The target is FliW, a flagellar assembly factor from Thermosipho africanus. The site of interest is made mostly of loops, with a little helix and strand, and mixes hydrophobic side chains with acidic ones.

FliW sequence: MKYNTRLGEIEINENEIITFEKGIPGFEHLRKFSVISLKDTLPILWLVSLEDENVSLPIIDPWIVDKNYEIEISNEDIKELEIEDKEKVAVWAILTIPSGHPEETTVNLRAPIVINMEKGKGKQIILDTEKYKIKHKLSEFSFQE

The binder is a 121-residue nanobody that starts as: QWQLVESGGGLVQAGGSLRLSCTASGFTSSIVMAGWYRQTAGNEREWVAFIIGGTNIYYADSVEGRFTISRDNAKNTVYLQMNSLKPEDTAVYYCAAWVQNLTQRSIWFYWGQGTPVTVSS

Co-folded model of the target and the binder:
Amino acid sequence: MKYNTRLGEIEINENEIITFEKGIPGFEHLRKFSVISLKDTLPILWLVSLEDENVSLPIIDPWIVDKNYEIEISNEDIKELEIEDKEKVAVWAILTIPSGHPEETTVNLRAPIVINMEKGKGKQIILDTEKYKIKHKLSEFSFQE
Amino acid sequence: QWQLVESGGGLVQAGGSLRLSCTASGFTSSIVMAGWYRQTAGNEREWVAFIIGGTNIYYADSVEGRFTISRDNAKNTVYLQMNSLKPEDTAVYYCAAWVQNLTQRSIWFYWGQGTPVTVSS
Repeated sequence: MKYNTRLGEIEINENEIITFEKGIPGFEHLRKFSVISLKDTLPILWLVSLEDENVSLPIIDPWIVDKNYEIEISNEDIKELEIEDKEKVAVWAILTIPSGHPEETTVNLRAPIVINMEKGKGKQIILDTEKYKIKHKLSEFSFQE
Repeated sequence: QWQLVESGGGLVQAGGSLRLSCTASGFTSSIVMAGWYRQTAGNEREWVAFIIGGTNIYYADSVEGRFTISRDNAKNTVYLQMNSLKPEDTAVYYCAAWVQNLTQRSIWFYWGQGTPVTVSS
């Protein structure tokens, strides 16, 4: 099927639709998304709503930001997402790019998007750790590296 | 060692145009997202434009319609085309970028050195 988005018109097969049963915090009314890769924005990808053409969230592989990134998915989340094979799980971190202050771009390492690619189920999971923040300034990692 | 290098600044009459360039150099790298900022003496830097990829583009209100940001991935370069220049556009222009180090698989943030632009009335 074809969908209009802020990234243009896209064609999404049924097996590329990801269902967020409870939505995403801030977008609880939006349940159906797809991850779109655009060659000219890599390594940034886009979590695009199929229900609101104005909602597209920039996402990135959190291990590119922090090579030591660690995630532990709770048993409740494993069950909710129906995860059976960890090799079929994708993990993305949401970027926030403030209007007028792109140097203050943050990455959410505390609450990643976790997707069971086999079942087409996704959720924003809050990690039970104090190691990561909701708002890590992306610029801070260049100093630490 | 690794750096962003701006060029293209100079003196221009009001109503004129300039094209600024910002190139990432050093080890093997790729610009992930980038912006242009400007600063006048005694003031804080202000944001001018921002780009992710080729089509996710944002401008400050004061320059929208006159300035165009673009990038050339093959050259690892970001451009700022400045048209219809006004004396209040006089500033030192800086690029800033998040750059992926393709060897270490990490993202780093850098400022350029600045390139002065003077718009005479």

All structures and binding outcomes here are computational estimates, and none has been measured. Numbering runs sequentially along each chain, without an antibody scheme. Each variant is built on the best design so far, called the working design.

The starting nanobody has no reliable modelled position on FliW, so W98, in its CDR3 loop, has no contacts to describe. Where does the W98T variant stand against the start?

Result: Level, with equally poor predicted binding. Neither docks convincingly, so the comparison says little about this position. The start remains the working design.

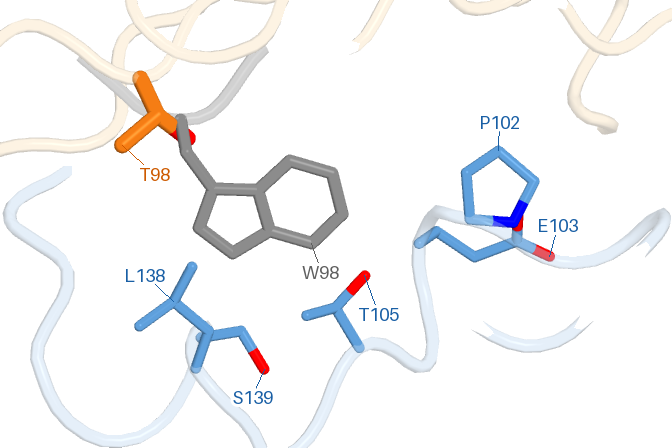
W98T, with the old side chain in gray, the new one in orange, and FliW's P102, E103, T105, L138 and S139 in blue. Dashes in these pictures mark polar contacts in a single prediction; the text counts only contacts that most of the models share.

N56L+Q104T+W108R changes one residue in CDR2 and two in CDR3, none with a known partner yet. Tighter or looser binding?

Result: Tighter, as predicted, and this becomes the working design. The nanobody now has a defined position, with L56 against FliW's W46 and R108 against its F143, while T104 makes no consistent contact. Leucine is a natural partner for an aromatic ring, but the swaps arrive together, so none can take sole credit.

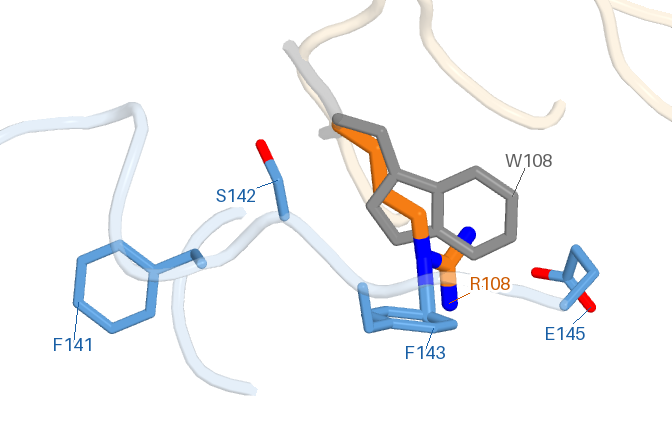
W108R beside FliW's F141, S142, F143 and E145.

Q100, in CDR3, rests on the target's P43. Would you keep Q100F or drop it?

Result: Keep it; predicted binding improves. F100 sits on the same proline, whose ring probably suits an aromatic face better than a polar amide. Elsewhere, the binder's M33 gains FliW's T105 and I107 shifts from FliW's I64 to L138, though R105 loses a salt bridge to the target's D61.

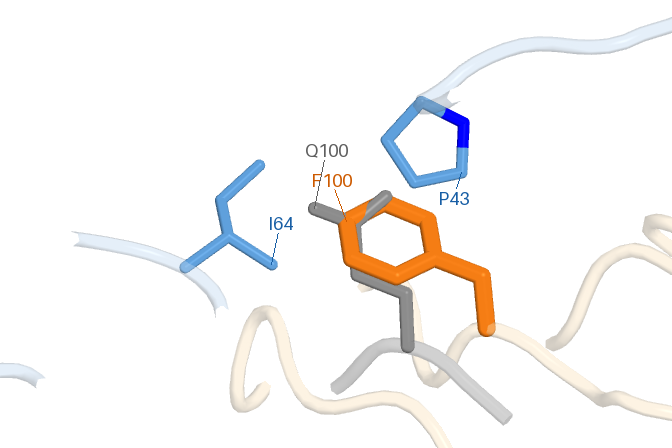
Q100F with target residues P43 and I64.

V32, in CDR1, lies against FliW's P43 and I44. Following V32R, how does the binder compare with the working design?

Result: It is predicted to bind worse, so valine stays. Arginine hydrogen-bonds to the target backbone at K39 and L42 and leans on L42, but leaves P43 and I44. The binder's M33 and F50 also lose FliW's I97. New polar contacts apparently cannot repay the lost hydrophobic packing.

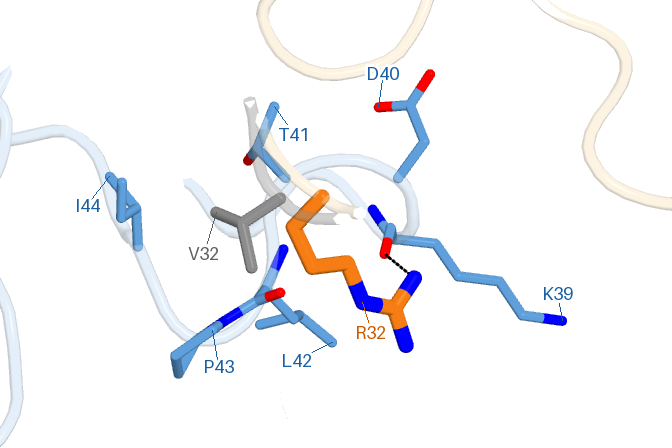
V32R along the FliW stretch from K39 to I44.

The binder's M33 touches FliW's I44, I97 and T105, its L56 touches L7 and W46, and its R105 grazes D61 and I64. Does M33L+L56V+R105Y favor binding or disfavor it?

Result: The prediction disfavors it, and all three swaps are set aside. Y105 settles against D61 and I64 and hydrogen-bonds to D61, but L33 and V56 only skim the target. Hydrogen bonds from the binder's Y37 and W98 also disappear. Looser packing may outweigh the tyrosine's gains, though no single swap can be blamed.

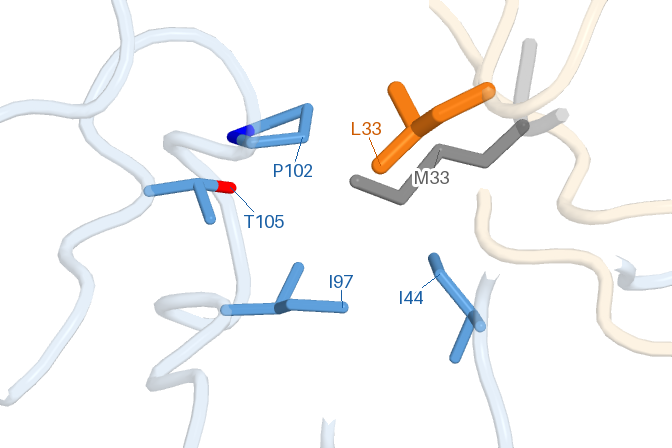
M33L among FliW's I44, I97, P102 and T105.

G53, in CDR2, sits just within reach of the target's D40 and T41. If we introduce G53F, does binding go down?

Result: Yes, predicted binding drops sharply, and no dependable docking remains. The ring may have no room here, or the loop may need a backbone shape that glycine allows. G53 stays.

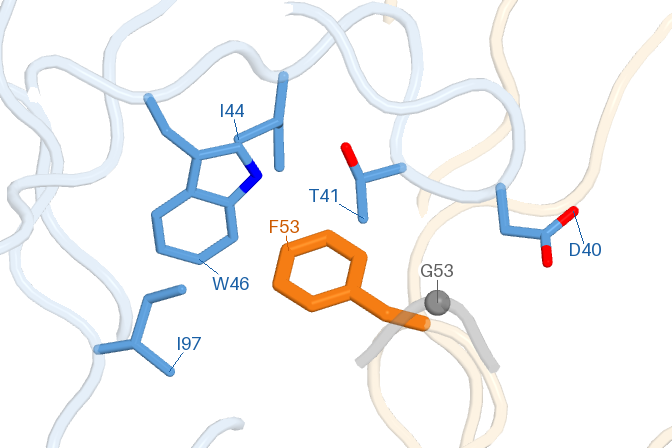
G53F with FliW's D40, T41, I44, W46 and I97.

The binder's Y58 only brushes FliW's R6. Where does Y58D stand relative to the working design?

Result: About level in predicted binding. Aspartate makes a similarly faint contact with the target's S99, suggesting that this position is peripheral. The swap is not carried forward.

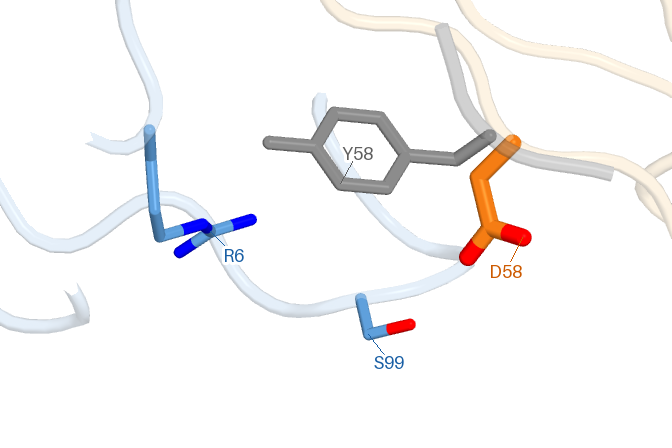
Y58D with target residues R6 and S99.

T55, also in CDR2, has no regular partner on FliW. Tighter or looser after T55S?

Result: Neither, really, according to the prediction. Serine likewise finds no partner, and a few new contacts elsewhere bring no clear benefit. Both side chains may be too short to reach the target. The working design is unchanged.

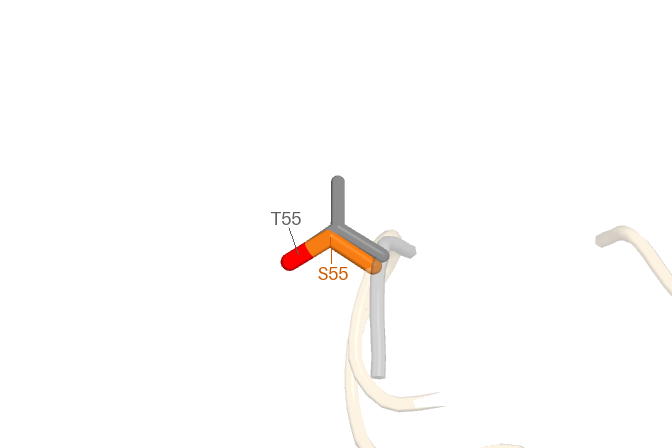
T55S, with no target residue close enough to draw.

In the working design, W98 spreads across FliW's P102, E103, T105, L138 and S139 and hydrogen-bonds to the P102 backbone. Keep W98L or drop it?

Result: Drop it; predicted binding suffers. Leucine holds on to L138 alone. It has neither tryptophan's broad ring nor its hydrogen-bond donor, which likely explains why being hydrophobic is not enough here.

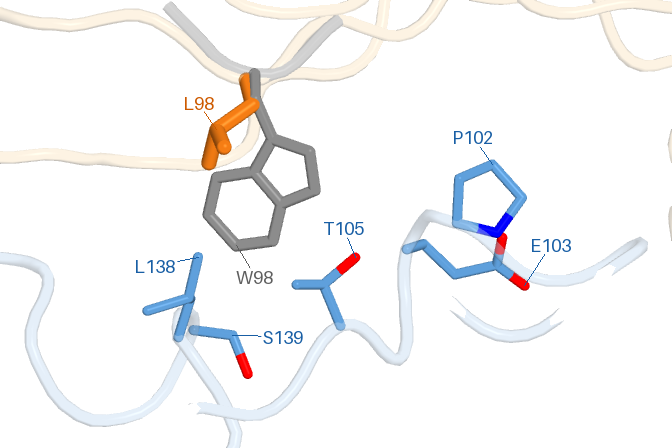
W98L facing FliW's P102, E103, T105, L138 and S139.

Alongside those W98 contacts, the binder's I107 rests on FliW's L138, and its S30 grazes L42. Following S30I+W98N+I107T, how does the binder compare?

Result: It is predicted to bind far worse, cannot be placed reliably, and is discarded. Making both partners of L138 smaller and more polar is a plausible cause, although S30I could contribute too.

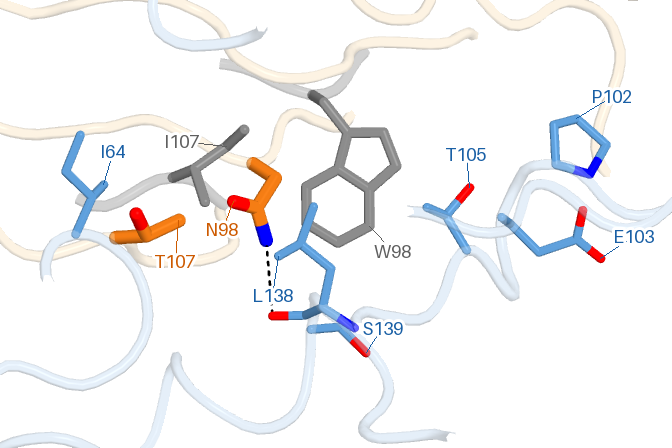
W98N and I107T with FliW's I64, P102, E103, T105, L138 and S139.

The binder's L56 nestles against the target's L7 and W46. Does L56K favor binding or disfavor it?

Result: It disfavors predicted binding, so leucine stays. Lysine keeps W46 but loses L7, and the binder's I52 also comes away from W46. A charged tip seems a poor match for this hydrophobic patch.

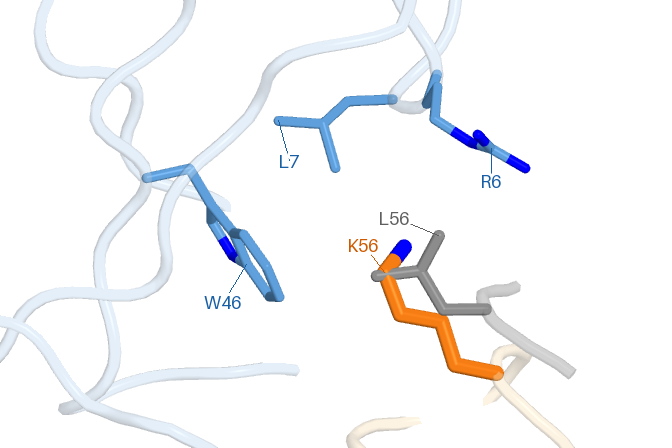
L56K beside FliW's R6, L7 and W46.

Back in the binder's position 55, threonine still makes no lasting contact. If we introduce T55R, does binding go down?

Result: No, predicted binding goes up, and R55 joins the working design. It forms a salt bridge with FliW's D40, lies along L38 and hydrogen-bonds to the L7 backbone. The binder's R105 also regains its salt bridge to the target's D61. Length and positive charge probably supply what threonine and serine lack.

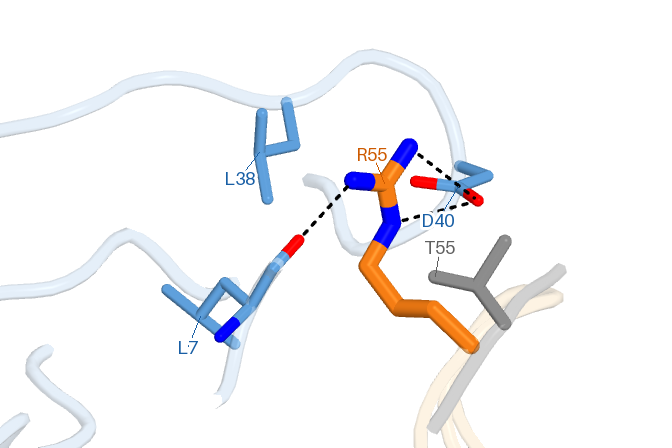
T55R with target residues L7, L38 and D40.

M33, in CDR1, contacts FliW's I44, I97 and T105. Where does M33I stand against the working design?

Result: Ahead in predicted binding, so it is carried forward. Isoleucine keeps I44 and I97 and gives up T105, so the contacts alone do not explain the gain. Its stiffer shape, branched near the backbone, may fit better than methionine or the leucine tried earlier alongside other swaps.

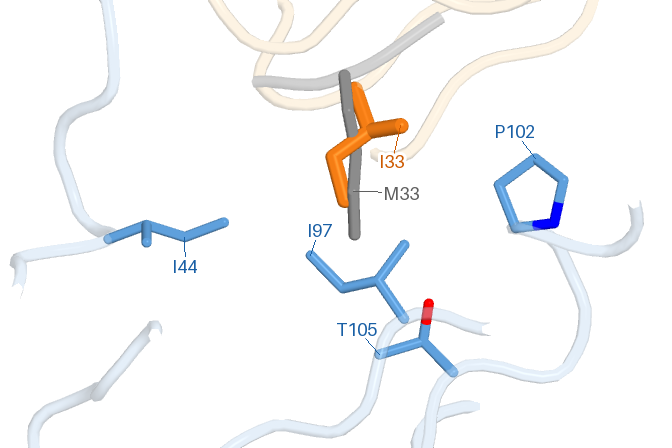
M33I among FliW's I44, I97, P102 and T105.

The binder's F50 covers FliW's I97 and P102, its R55 engages L7, L38 and D40, and its F109 lies against E103. Tighter or looser after F50V+R55N+F109E?

Result: Far looser in the prediction, with no trustworthy docking, so the variant is dropped. It removes two aromatic rings and the charge that pairs with D40, and their separate costs cannot be untangled.

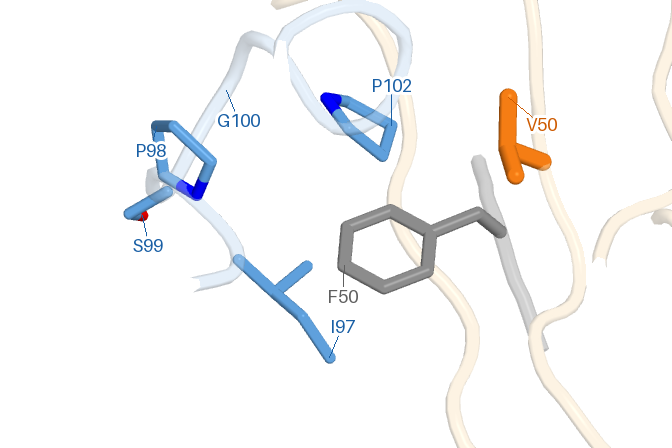
F50V near FliW's I97, P98, S99, G100 and P102.

F109D changes only the CDR3 ring that rests on the target's E103. Would you keep it or drop it?

Result: Drop it; predicted binding suffers badly. Aspartate leaves E103 and only skims FliW's S142 and Q144. The disturbance reaches CDR1, where V32 loses the target's P43, and I33 loses I44 and I97. Losing the ring and putting a negative charge near E103 may together shift the whole nanobody.

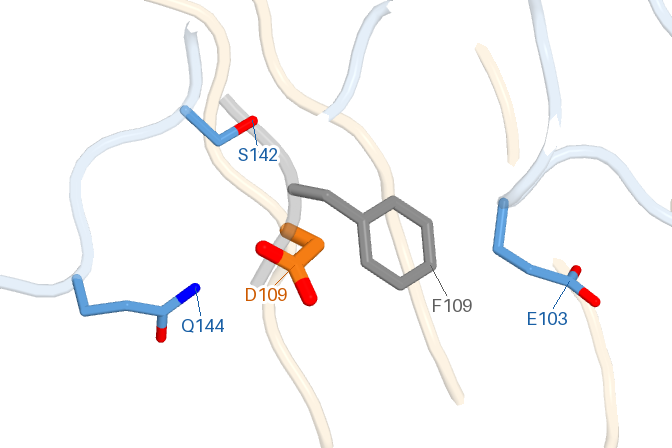
F109D with target residues E103, S142 and Q144.

The binder's R55 pairs with FliW's D40, its W98 bridges the P102 loop and the L138 helix, and its R105 now lightly touches D61 and I64. Following R55N+W98L+R105F, how does the binder compare?

Result: It is predicted to bind far worse, with no settled position, and is not kept. W98L is unfavorable alone, and losing the D40 salt bridge probably adds to the damage. The role of R105F is unclear.

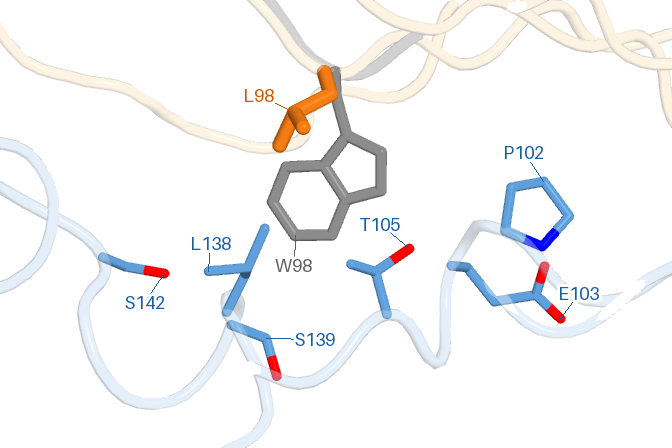
W98L with FliW's P102, E103, T105, L138, S139 and S142.

The best design overall carries M33I+T55R+N56L+Q100F+Q104T+W108R. Its predicted binding is far better than the start's, and its interface is modelled with moderate confidence.

Its sequence: QWQLVESGGGLVQAGGSLRLSCTASGFTSSIVIAGWYRQTAGNEREWVAFIIGGRLIYYADSVEGRFTISRDNAKNTVYLQMNSLKPEDTAVYYCAAWVFNLTTRSIRFYWGQGTPVTVSS

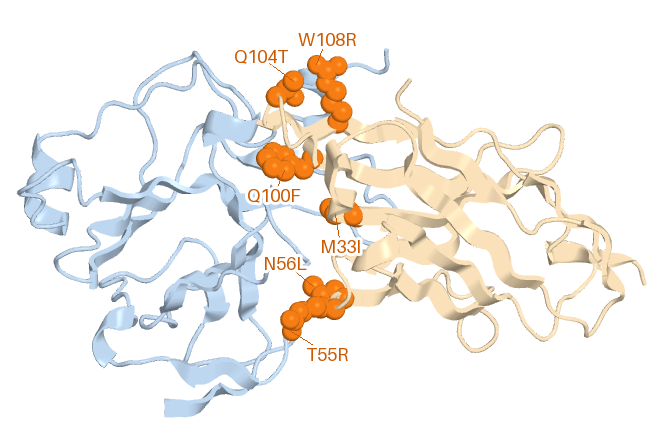
The whole final complex, with FliW in pale blue, the nanobody in pale orange, and side chains that differ from the start as orange spheres.

For FliW, the predictions favor a well-fitted hydrophobic center. That means binder V32 and I33 over the target's P43, I44 and I97, binder I52 and L56 against W46, and aromatic rings at 50 and 100 to meet the target's P102 and P43. They also favor tryptophan at 98, which offers both breadth and a hydrogen bond, and phenylalanine at 109, which joins framework Y37 against FliW's E103.

Around that center, long positive side chains appear to suit the target's acids. Binder R55 reaches D40, and R108 pairs with E145 in the final model, though its effect is never isolated. Position 58 looks more tolerant. The predictions argue against putting a charge at 32 or 56, bulk at 53, a smaller residue at 98, or an acid at 109.